# Minibinder substitutions at the interface with archease

The target is protein archease from a Deltaproteobacteria bacterium.

Target sequence: MGYRLRDHTADVAIEVWGKDLPELFSEAAVALFSVIGEIERVEAKEERRIEAEGQGLEGVLVSWLNELLFIHDVEGMLFSRFGVKEVGDRWLRGWARGEVFDPERHVVLTPVKAVTYHGLYVKEEDGLWWAQVILDV

Starting minibinder: MSIVEEFRRRSEETGALDGPERERFERVMERFRRLTERLEREPVPEELLEKYERVLELLEGEYPSREERVAALREEMREMGRIHDRLEEER

Co-folded model of the target and the binder:
């Protein structure tokens, strides 16, 4: 007879929409960083260029968000502004703007452990683009 | 020993990364550990194992500067991320 404590992961689902794919992908990034922290307190001082590759719009979306999350983790940056220059079903070029985390001005509300493929979709419906991404927090 | 514990051990032994850098890269390694688990593949795909070992080897390599080592780690970890994404897309 025995027991084991196991990690319990909460999930956060984000749903975004936009008039086109660049807007949709930018809104997904805004949503990701709004889960992480208080995006309105982050100054867009420094830019990072983003190139992402994937299979299908869903794969490209996850790759875009994972690259942003990677930079956030590795460089200790928070982002508040995003732009997508080119996006298709294989590839994306864009940018993110923000600054290095400053404990005097910033807070991380919800660390995001991963951007997952669970429940993932990108679809065009009723003249808008829609996406759902589930985050492992 | 997990891949995250092995990364920590080698980085401490070599002094290759400072404390804040090590902590940030450990978070990325923990993310990869979780992603590998979510694949539910037994045995773990060889190309992932090779990338894990390559990341660990970068901690022990000789570089002209710390910055060049950090850049190499970033690139290998990006490549590992691309491998994980591809494997997820194939499921």
């Amino acid at each position: 007879m025995g027991y084991r404590l196991r990690d319990h992961t909460a999930d956060v689902a984000i749903e975004v929409w936009g008039k086109d794919l660049p807007e949709l992908f930018s809104e997904a990034a805004v949503a990701l960083f709004s889960v992480i922290g208080e995006i309105e307190r982050v100054e867009a001082k420094e830019e990072r260029r983003i190139e992402a590759e994937g299979q299908g719009l869903e794969g490209v979306l996850v790759s875009w968000l994972n690259e942003l999350l990677f930079i956030h983790d590795v460089e200790g940056m928070l982002f508040s502004r995003f732009g997508v220059k080119e996006v298709g079903d294989r590839w994306l070029r864009g940018w993110a703007r923000g600054e290095v985390f400053d404990p005097e001005r910033h807070v991380v509300l919800t660390p995001v452990k991963a951007v997952t493929y669970h429940g993932l979709y990108v679809k065009e419906e009723d003249g808008l683009w829609w996406a759902q991404v589930i985050l492992d927090v | 020993m997990s891949i995250v514990e092995e990364f920590r051990r080698r980085s401490e032994e070599t002094g290759a990364l400072d404390g804040p850098e090590r902590e940030r890269f450990e978070r990325v390694m923990e993310r990869f550990r979780r992603l590998t688990e979510r694949l539910e593949r037994e045995p773990v795909p060889e190309e992932l194992l090779e990338k894990y070992e390559r990341v660990l080897e970068l901690l022990e390599g000789e570089y002209p500067s710390r910055e060049e080592r950090v850049a190499a780690l970033r690139e290998e970890m990006r490549e590992m991320g691309r491998i994980h994404d591809r494997l997820e897309e194939e499921r």

All structures and outcomes here are computed predictions, plausible but untested by experiment.

## Helices 2 and 4 around target Phe70

Round 1 applies p.Val28Ala + p.Met77Gln + p.Glu89Arg to the starting design and is predicted to diminish binding greatly. In the parent sequence, binder Val28 (helix 2) and Met77 (helix 4) rest against target Phe70, while Glu89 (helix 4) hydrogen-bonds to the backbone of target Gln55. The variant has no reliable placement. Smaller or more polar neighbours may suit the aromatic ring poorly, but no substitution is isolated.

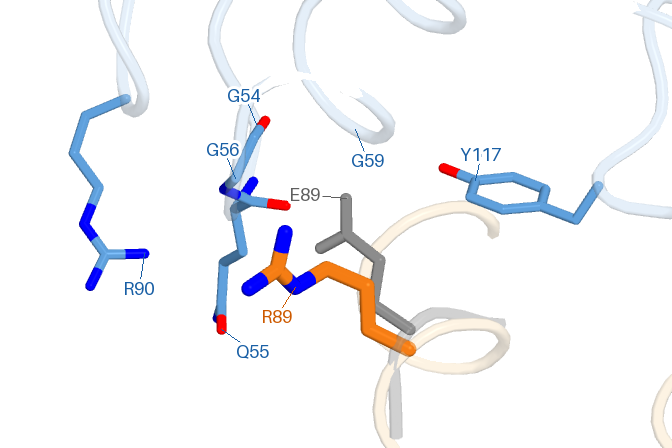
Binder p.Glu89Arg, overlaid on the earlier pose near target Gln55, Gly59 and Tyr117, with the old side chain gray, the new one orange and target residues blue. Each close-up shows one of several predicted models, with close polar atoms joined by dashes; only those that persist from model to model count as bonds in the text.

In round 2, p.Phe25Ile + p.Met77Leu + p.Glu89Gln is predicted to boost binding. Binder position 25 in helix 2 gives up its contact with target Val74, and Leu77 keeps a nonpolar surface against target Phe70. Binder Gln89 retains the bond to the target Gln55 backbone and adds hydrogen bonds to Ser63, Tyr117 and the Gly59 backbone. Its amide can donate as well as accept hydrogen bonds, which may explain the fit, although credit cannot be divided. Binder Arg82 also gains a salt bridge to target Glu67. All three substitutions enter the parent sequence.

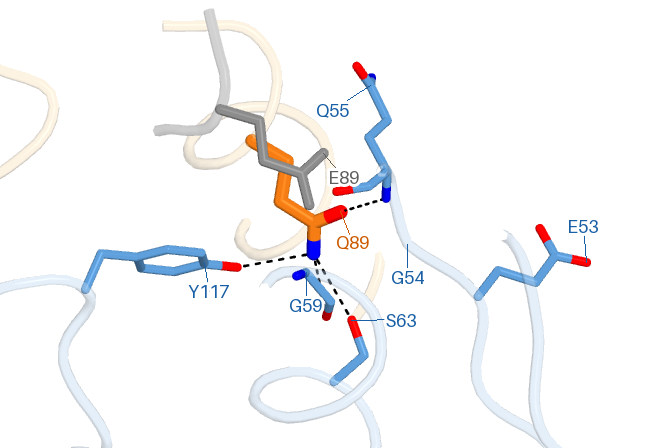
Binder p.Glu89Gln with target Gln55, Gly59, Ser63 and Tyr117.

Round 3 tests p.Leu35Ile + p.Arg78Met, with a large predicted drop in binding. Binder position 35 in helix 2 loses a faint contact with target Ala114, and Met78 in helix 4 still leans on target Phe70. Elsewhere, the salt bridge from binder Arg38 to target Asp136 disappears. Removing a positive charge near target Glu67 may contribute.

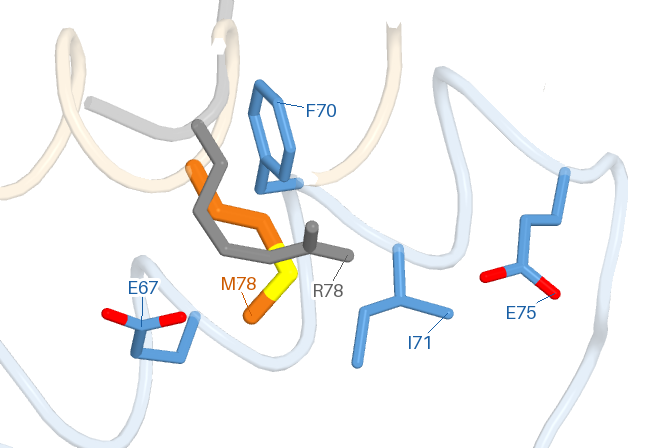
Binder p.Arg78Met with target Glu67, Phe70, Ile71 and Glu75.

## The target helix from Asn66 to Glu75

For p.Arg31Tyr + p.Phe32Met, in round 4, the prediction is sharply diminished binding. Binder Arg31 in helix 2 forms a salt bridge with target Asp73, touches Leu69 and hydrogen-bonds to the Lys113 backbone, whereas binder Phe32 makes no consistent contact. The variant's position on the target is uncertain. Tyrosine cannot supply the charge, making position 31 the likelier cause.

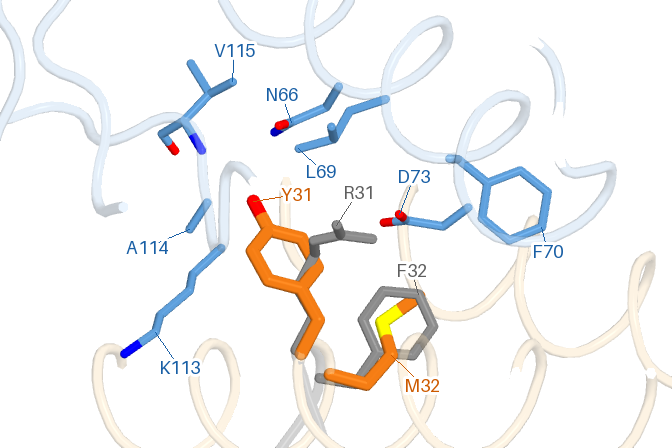
Binder p.Arg31Tyr + p.Phe32Met, overlaid on the earlier pose near target Leu69, Phe70, Asp73 and Lys113.

Round 5 introduces p.Gly81Gln alone, which is predicted to boost binding. Binder Gly81 in helix 4 has no side chain to reach the target, but glutamine lies against target Asn66. It probably fills a gap beside this polar residue, and it also favors a helix more than glycine does. Gln81 is carried forward.

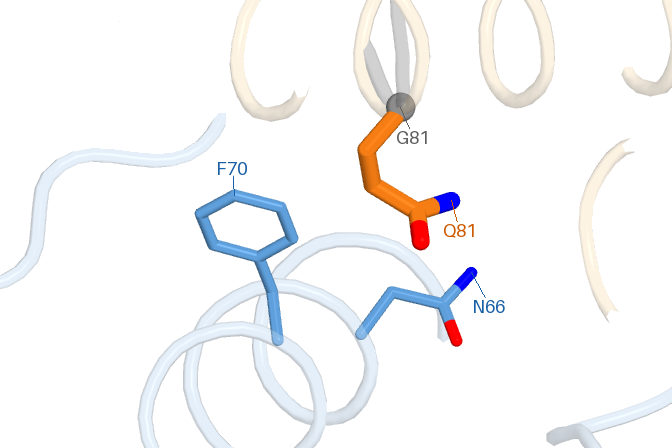
Binder p.Gly81Gln with target Asn66 and Phe70.

The round 6 set, p.Arg9Glu + p.Arg31Tyr + p.Arg74Lys, is predicted to diminish binding severely. Binder Arg9 in helix 1 has no lasting target contact. Binder Arg31 pairs with target Asp73, and Arg74 in helix 4 lies along target Val74 and Glu75, hydrogen-bonding to the Val74 backbone. No dependable complex emerges, and either of these interface changes could contribute.

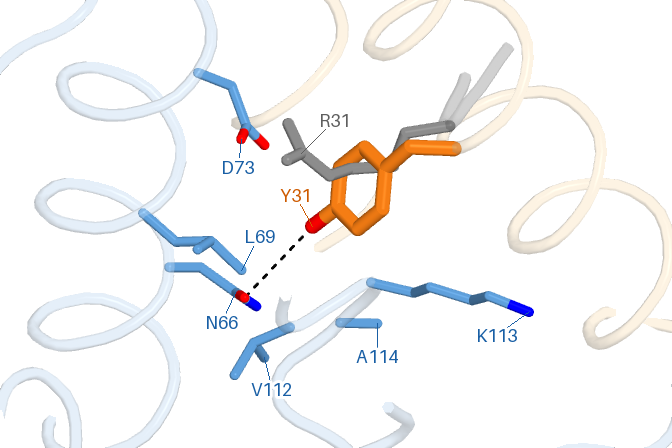
Binder p.Arg31Tyr with target Leu69, Asp73 and Lys113.

Round 7 takes p.Arg74Lys by itself, and it is predicted to diminish binding. Binder Lys74 still touches target Val74 but loses the backbone hydrogen bond and the contact with Glu75. Since the charge is unchanged, arginine's reach and broad guanidinium group appear to matter.

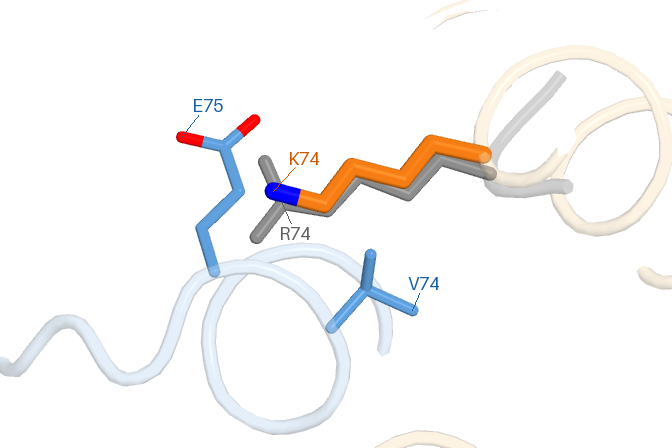
Binder p.Arg74Lys with target Val74 and Glu75.

With p.Arg31Asp + p.Arg78Asn + p.Asp85Asn in round 8, predicted binding falls steeply. In the parent sequence, binder Arg31 and Arg78 form salt bridges with target Asp73 and Glu67, respectively, and Asp85 in helix 4 hydrogen-bonds to target Asn66. The variant cannot be placed with confidence. It strips positive charge from an acidic patch and would set one aspartate against another, both plausible penalties.

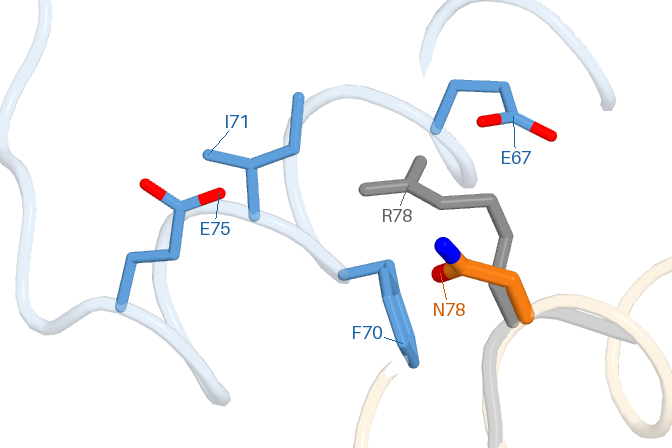
Binder p.Arg78Asn, overlaid on the earlier pose near target Glu67, Phe70 and Glu75.

## Helix 2 opposite target Asp73

Round 9 combines p.Arg31Tyr + p.Arg74Lys and is predicted to diminish binding greatly. The binder arginines that engage target Asp73 and the Val74 backbone are both replaced, and the binding mode is again unresolved. The round 6 result therefore does not require the change in helix 1.

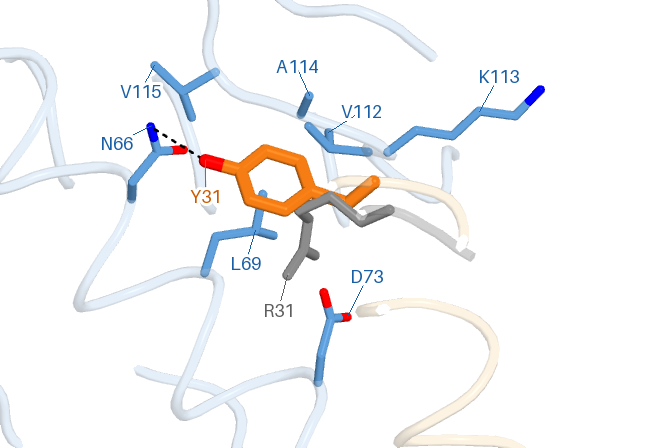
Binder p.Arg31Tyr with target Asn66, Leu69, Asp73 and Lys113.

On its own in round 10, p.Arg31Tyr brings a large predicted loss of binding and leaves no trustworthy pose. This substitution is thus sufficient, probably because a neutral ring cannot replace the ion pair with target Asp73.

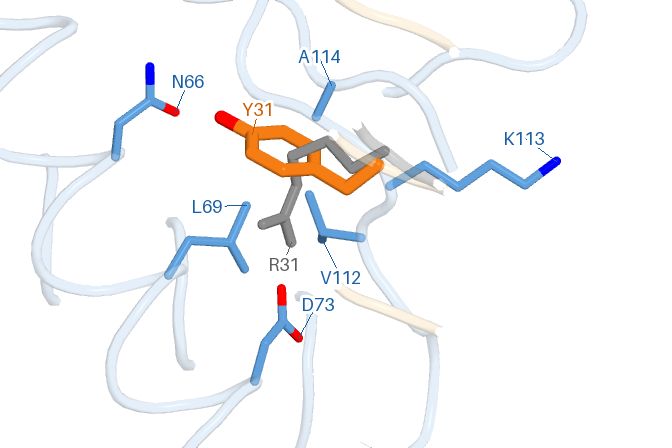
Binder p.Arg31Tyr, overlaid on the earlier pose near target Leu69, Asp73 and Lys113.

In round 11, p.Met29Leu + p.Arg31Tyr is predicted to diminish binding heavily. Binder Met29 in helix 2 has no regular target contact, and leucine there does not make up for removing the partner of target Asp73. The placement remains uncertain.

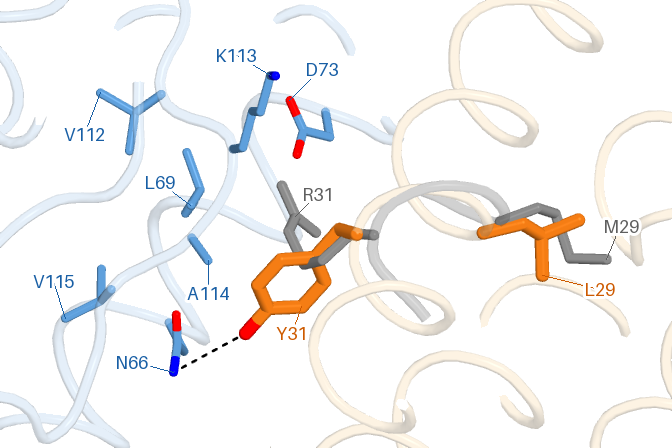
Binder p.Met29Leu + p.Arg31Tyr with target Leu69, Asp73 and Lys113.

## Side chains facing target Glu67, Asp73 and Tyr117

Round 12 makes p.Arg78Glu + p.Asp85Ala + p.Glu88His, all in helix 4, and predicted binding is much diminished. Binder Glu78 still meets target Phe70 but cannot form the salt bridge to Glu67, and binder Arg82 loses its bridge too. Ala85 gives up the hydrogen bond to target Asn66 and only grazes Ser63 and Tyr117, while His88 preserves the contact with Tyr117. Charge repulsion and the missing polar contacts are likely causes.

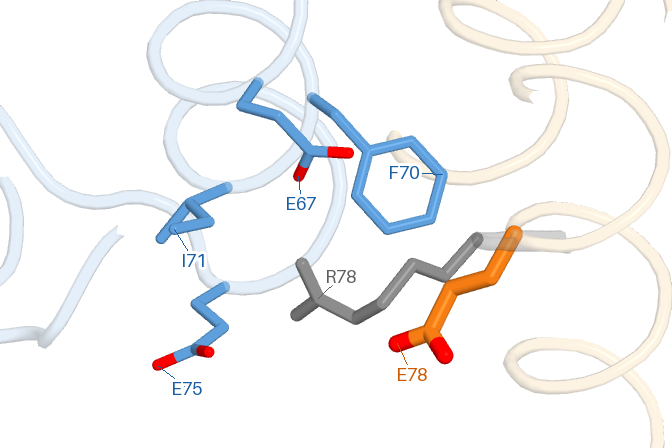
Binder p.Arg78Glu with target Glu67, Phe70 and Glu75.

The single substitution of round 13, p.Arg31Phe, is predicted to diminish binding drastically. Like tyrosine, phenylalanine offers target Asp73 no countercharge and yields no settled complex. The trouble thus seems unrelated to tyrosine's hydroxyl.

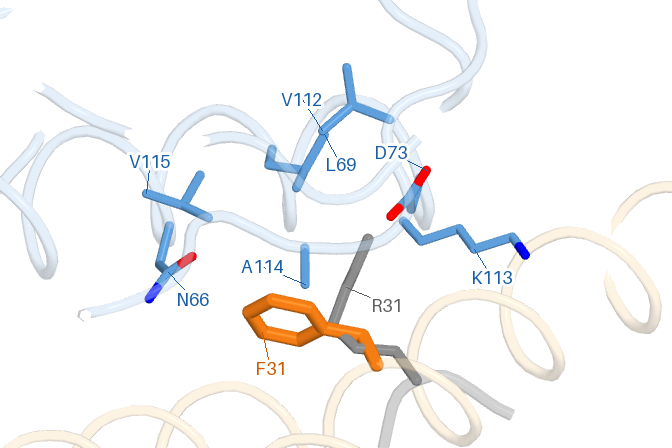
Binder p.Arg31Phe with target Leu69, Asp73 and Lys113.

Round 14 pairs p.Leu77Ala + p.Arg82Lys in helix 4, for a large predicted decline in binding. Binder Ala77 still touches target Phe70, though with a smaller side chain, and Lys82 does not keep the salt bridge to target Glu67. Thinner packing and the lost ion pair may both count.

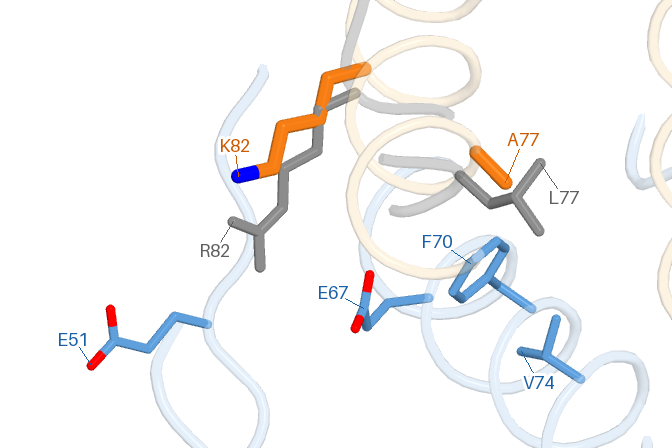
Binder p.Leu77Ala + p.Arg82Lys with target Glu67, Phe70 and Val74.

## Helix 2 at and away from the interface

In round 15, p.Pro20Glu + p.Arg33Glu is predicted to boost binding. Neither binder position holds a steady target contact before or after, and binder Arg24 loses its hydrogen bond to the target Val74 backbone. The contacts do not explain the gain, which could reflect an effect on the binder's own helix. Both substitutions join the parent sequence.

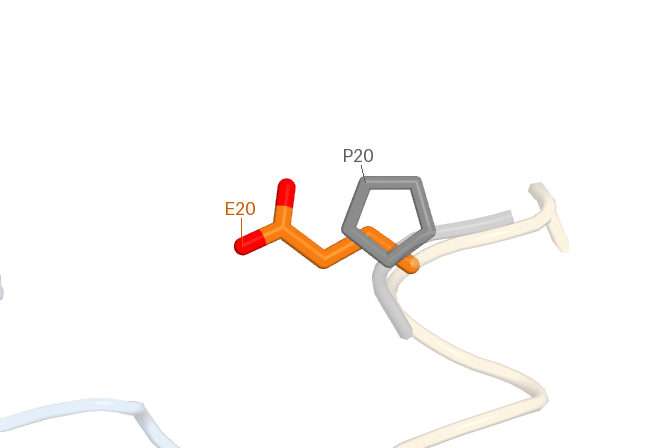
Binder p.Pro20Glu, with no target residue near enough to be drawn.

Round 16 applies p.Arg31Tyr to this updated parent sequence and is predicted to diminish binding greatly. Binder Arg31 still pairs with target Asp73 in this background, and replacing it again leaves the pose undetermined.

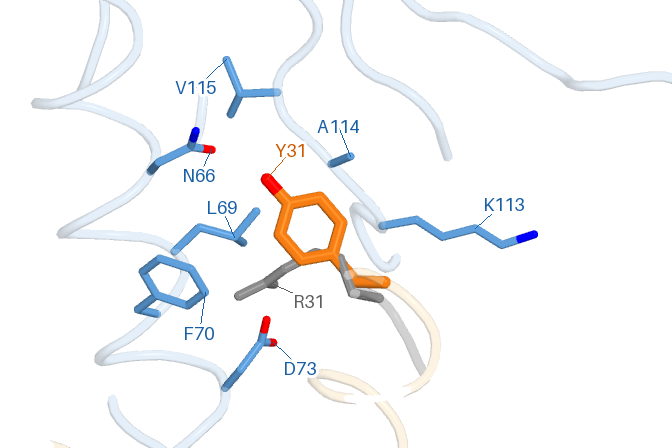
Binder p.Arg31Tyr with target Leu69, Phe70, Asp73 and Lys113.

## The complete interface

The best design comes from round 15 and carries p.Pro20Glu + p.Phe25Ile + p.Arg33Glu + p.Met77Leu + p.Gly81Gln + p.Glu89Gln. It is predicted to bind far better than the starting design, with a confidently modelled interface.

Final minibinder: MSIVEEFRRRSEETGALDGEERERIERVMERFERLTERLEREPVPEELLEKYERVLELLEGEYPSREERVAALREELREMQRIHDRLEQER

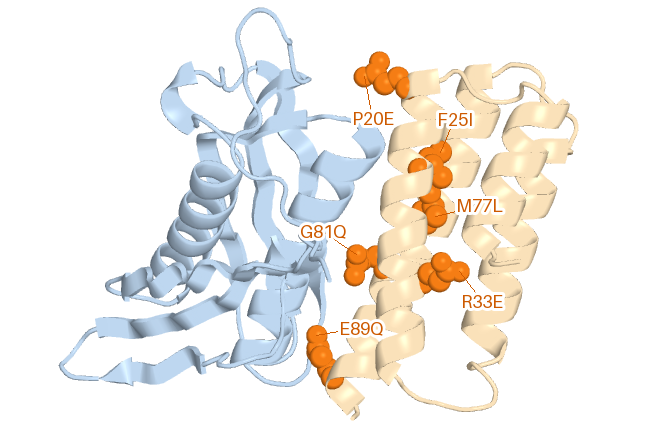
The final complex, with the target pale blue, the binder pale orange and side chains that differ from the start as orange spheres.

The predictions favor binder arginines facing the target's acidic residues. Single substitutions support Arg31 against target Asp73 and Arg74 against Val74 and Glu75. Binder Arg78 and Arg82, which pair with target Glu67, are tested only in combinations, and the bridge from Arg38 to target Asp136 is not tested directly.

Around target Phe70, the favored design has nonpolar Val28 and Leu77. Polar side chains suit the rest of binder helix 4: Gln81 and Asp85 at target Asn66, Glu88 against target Tyr117, and Gln89 bonding to target Ser63, Tyr117 and the Gln55 and Gly59 backbones.

The predictions argue most clearly against an aromatic residue at binder position 31, and also against lysine at 74 and glycine at 81. Less directly, they discourage removing or reversing positive charge near target Glu67 and Asp73, or shrinking the side chains that cover target Phe70.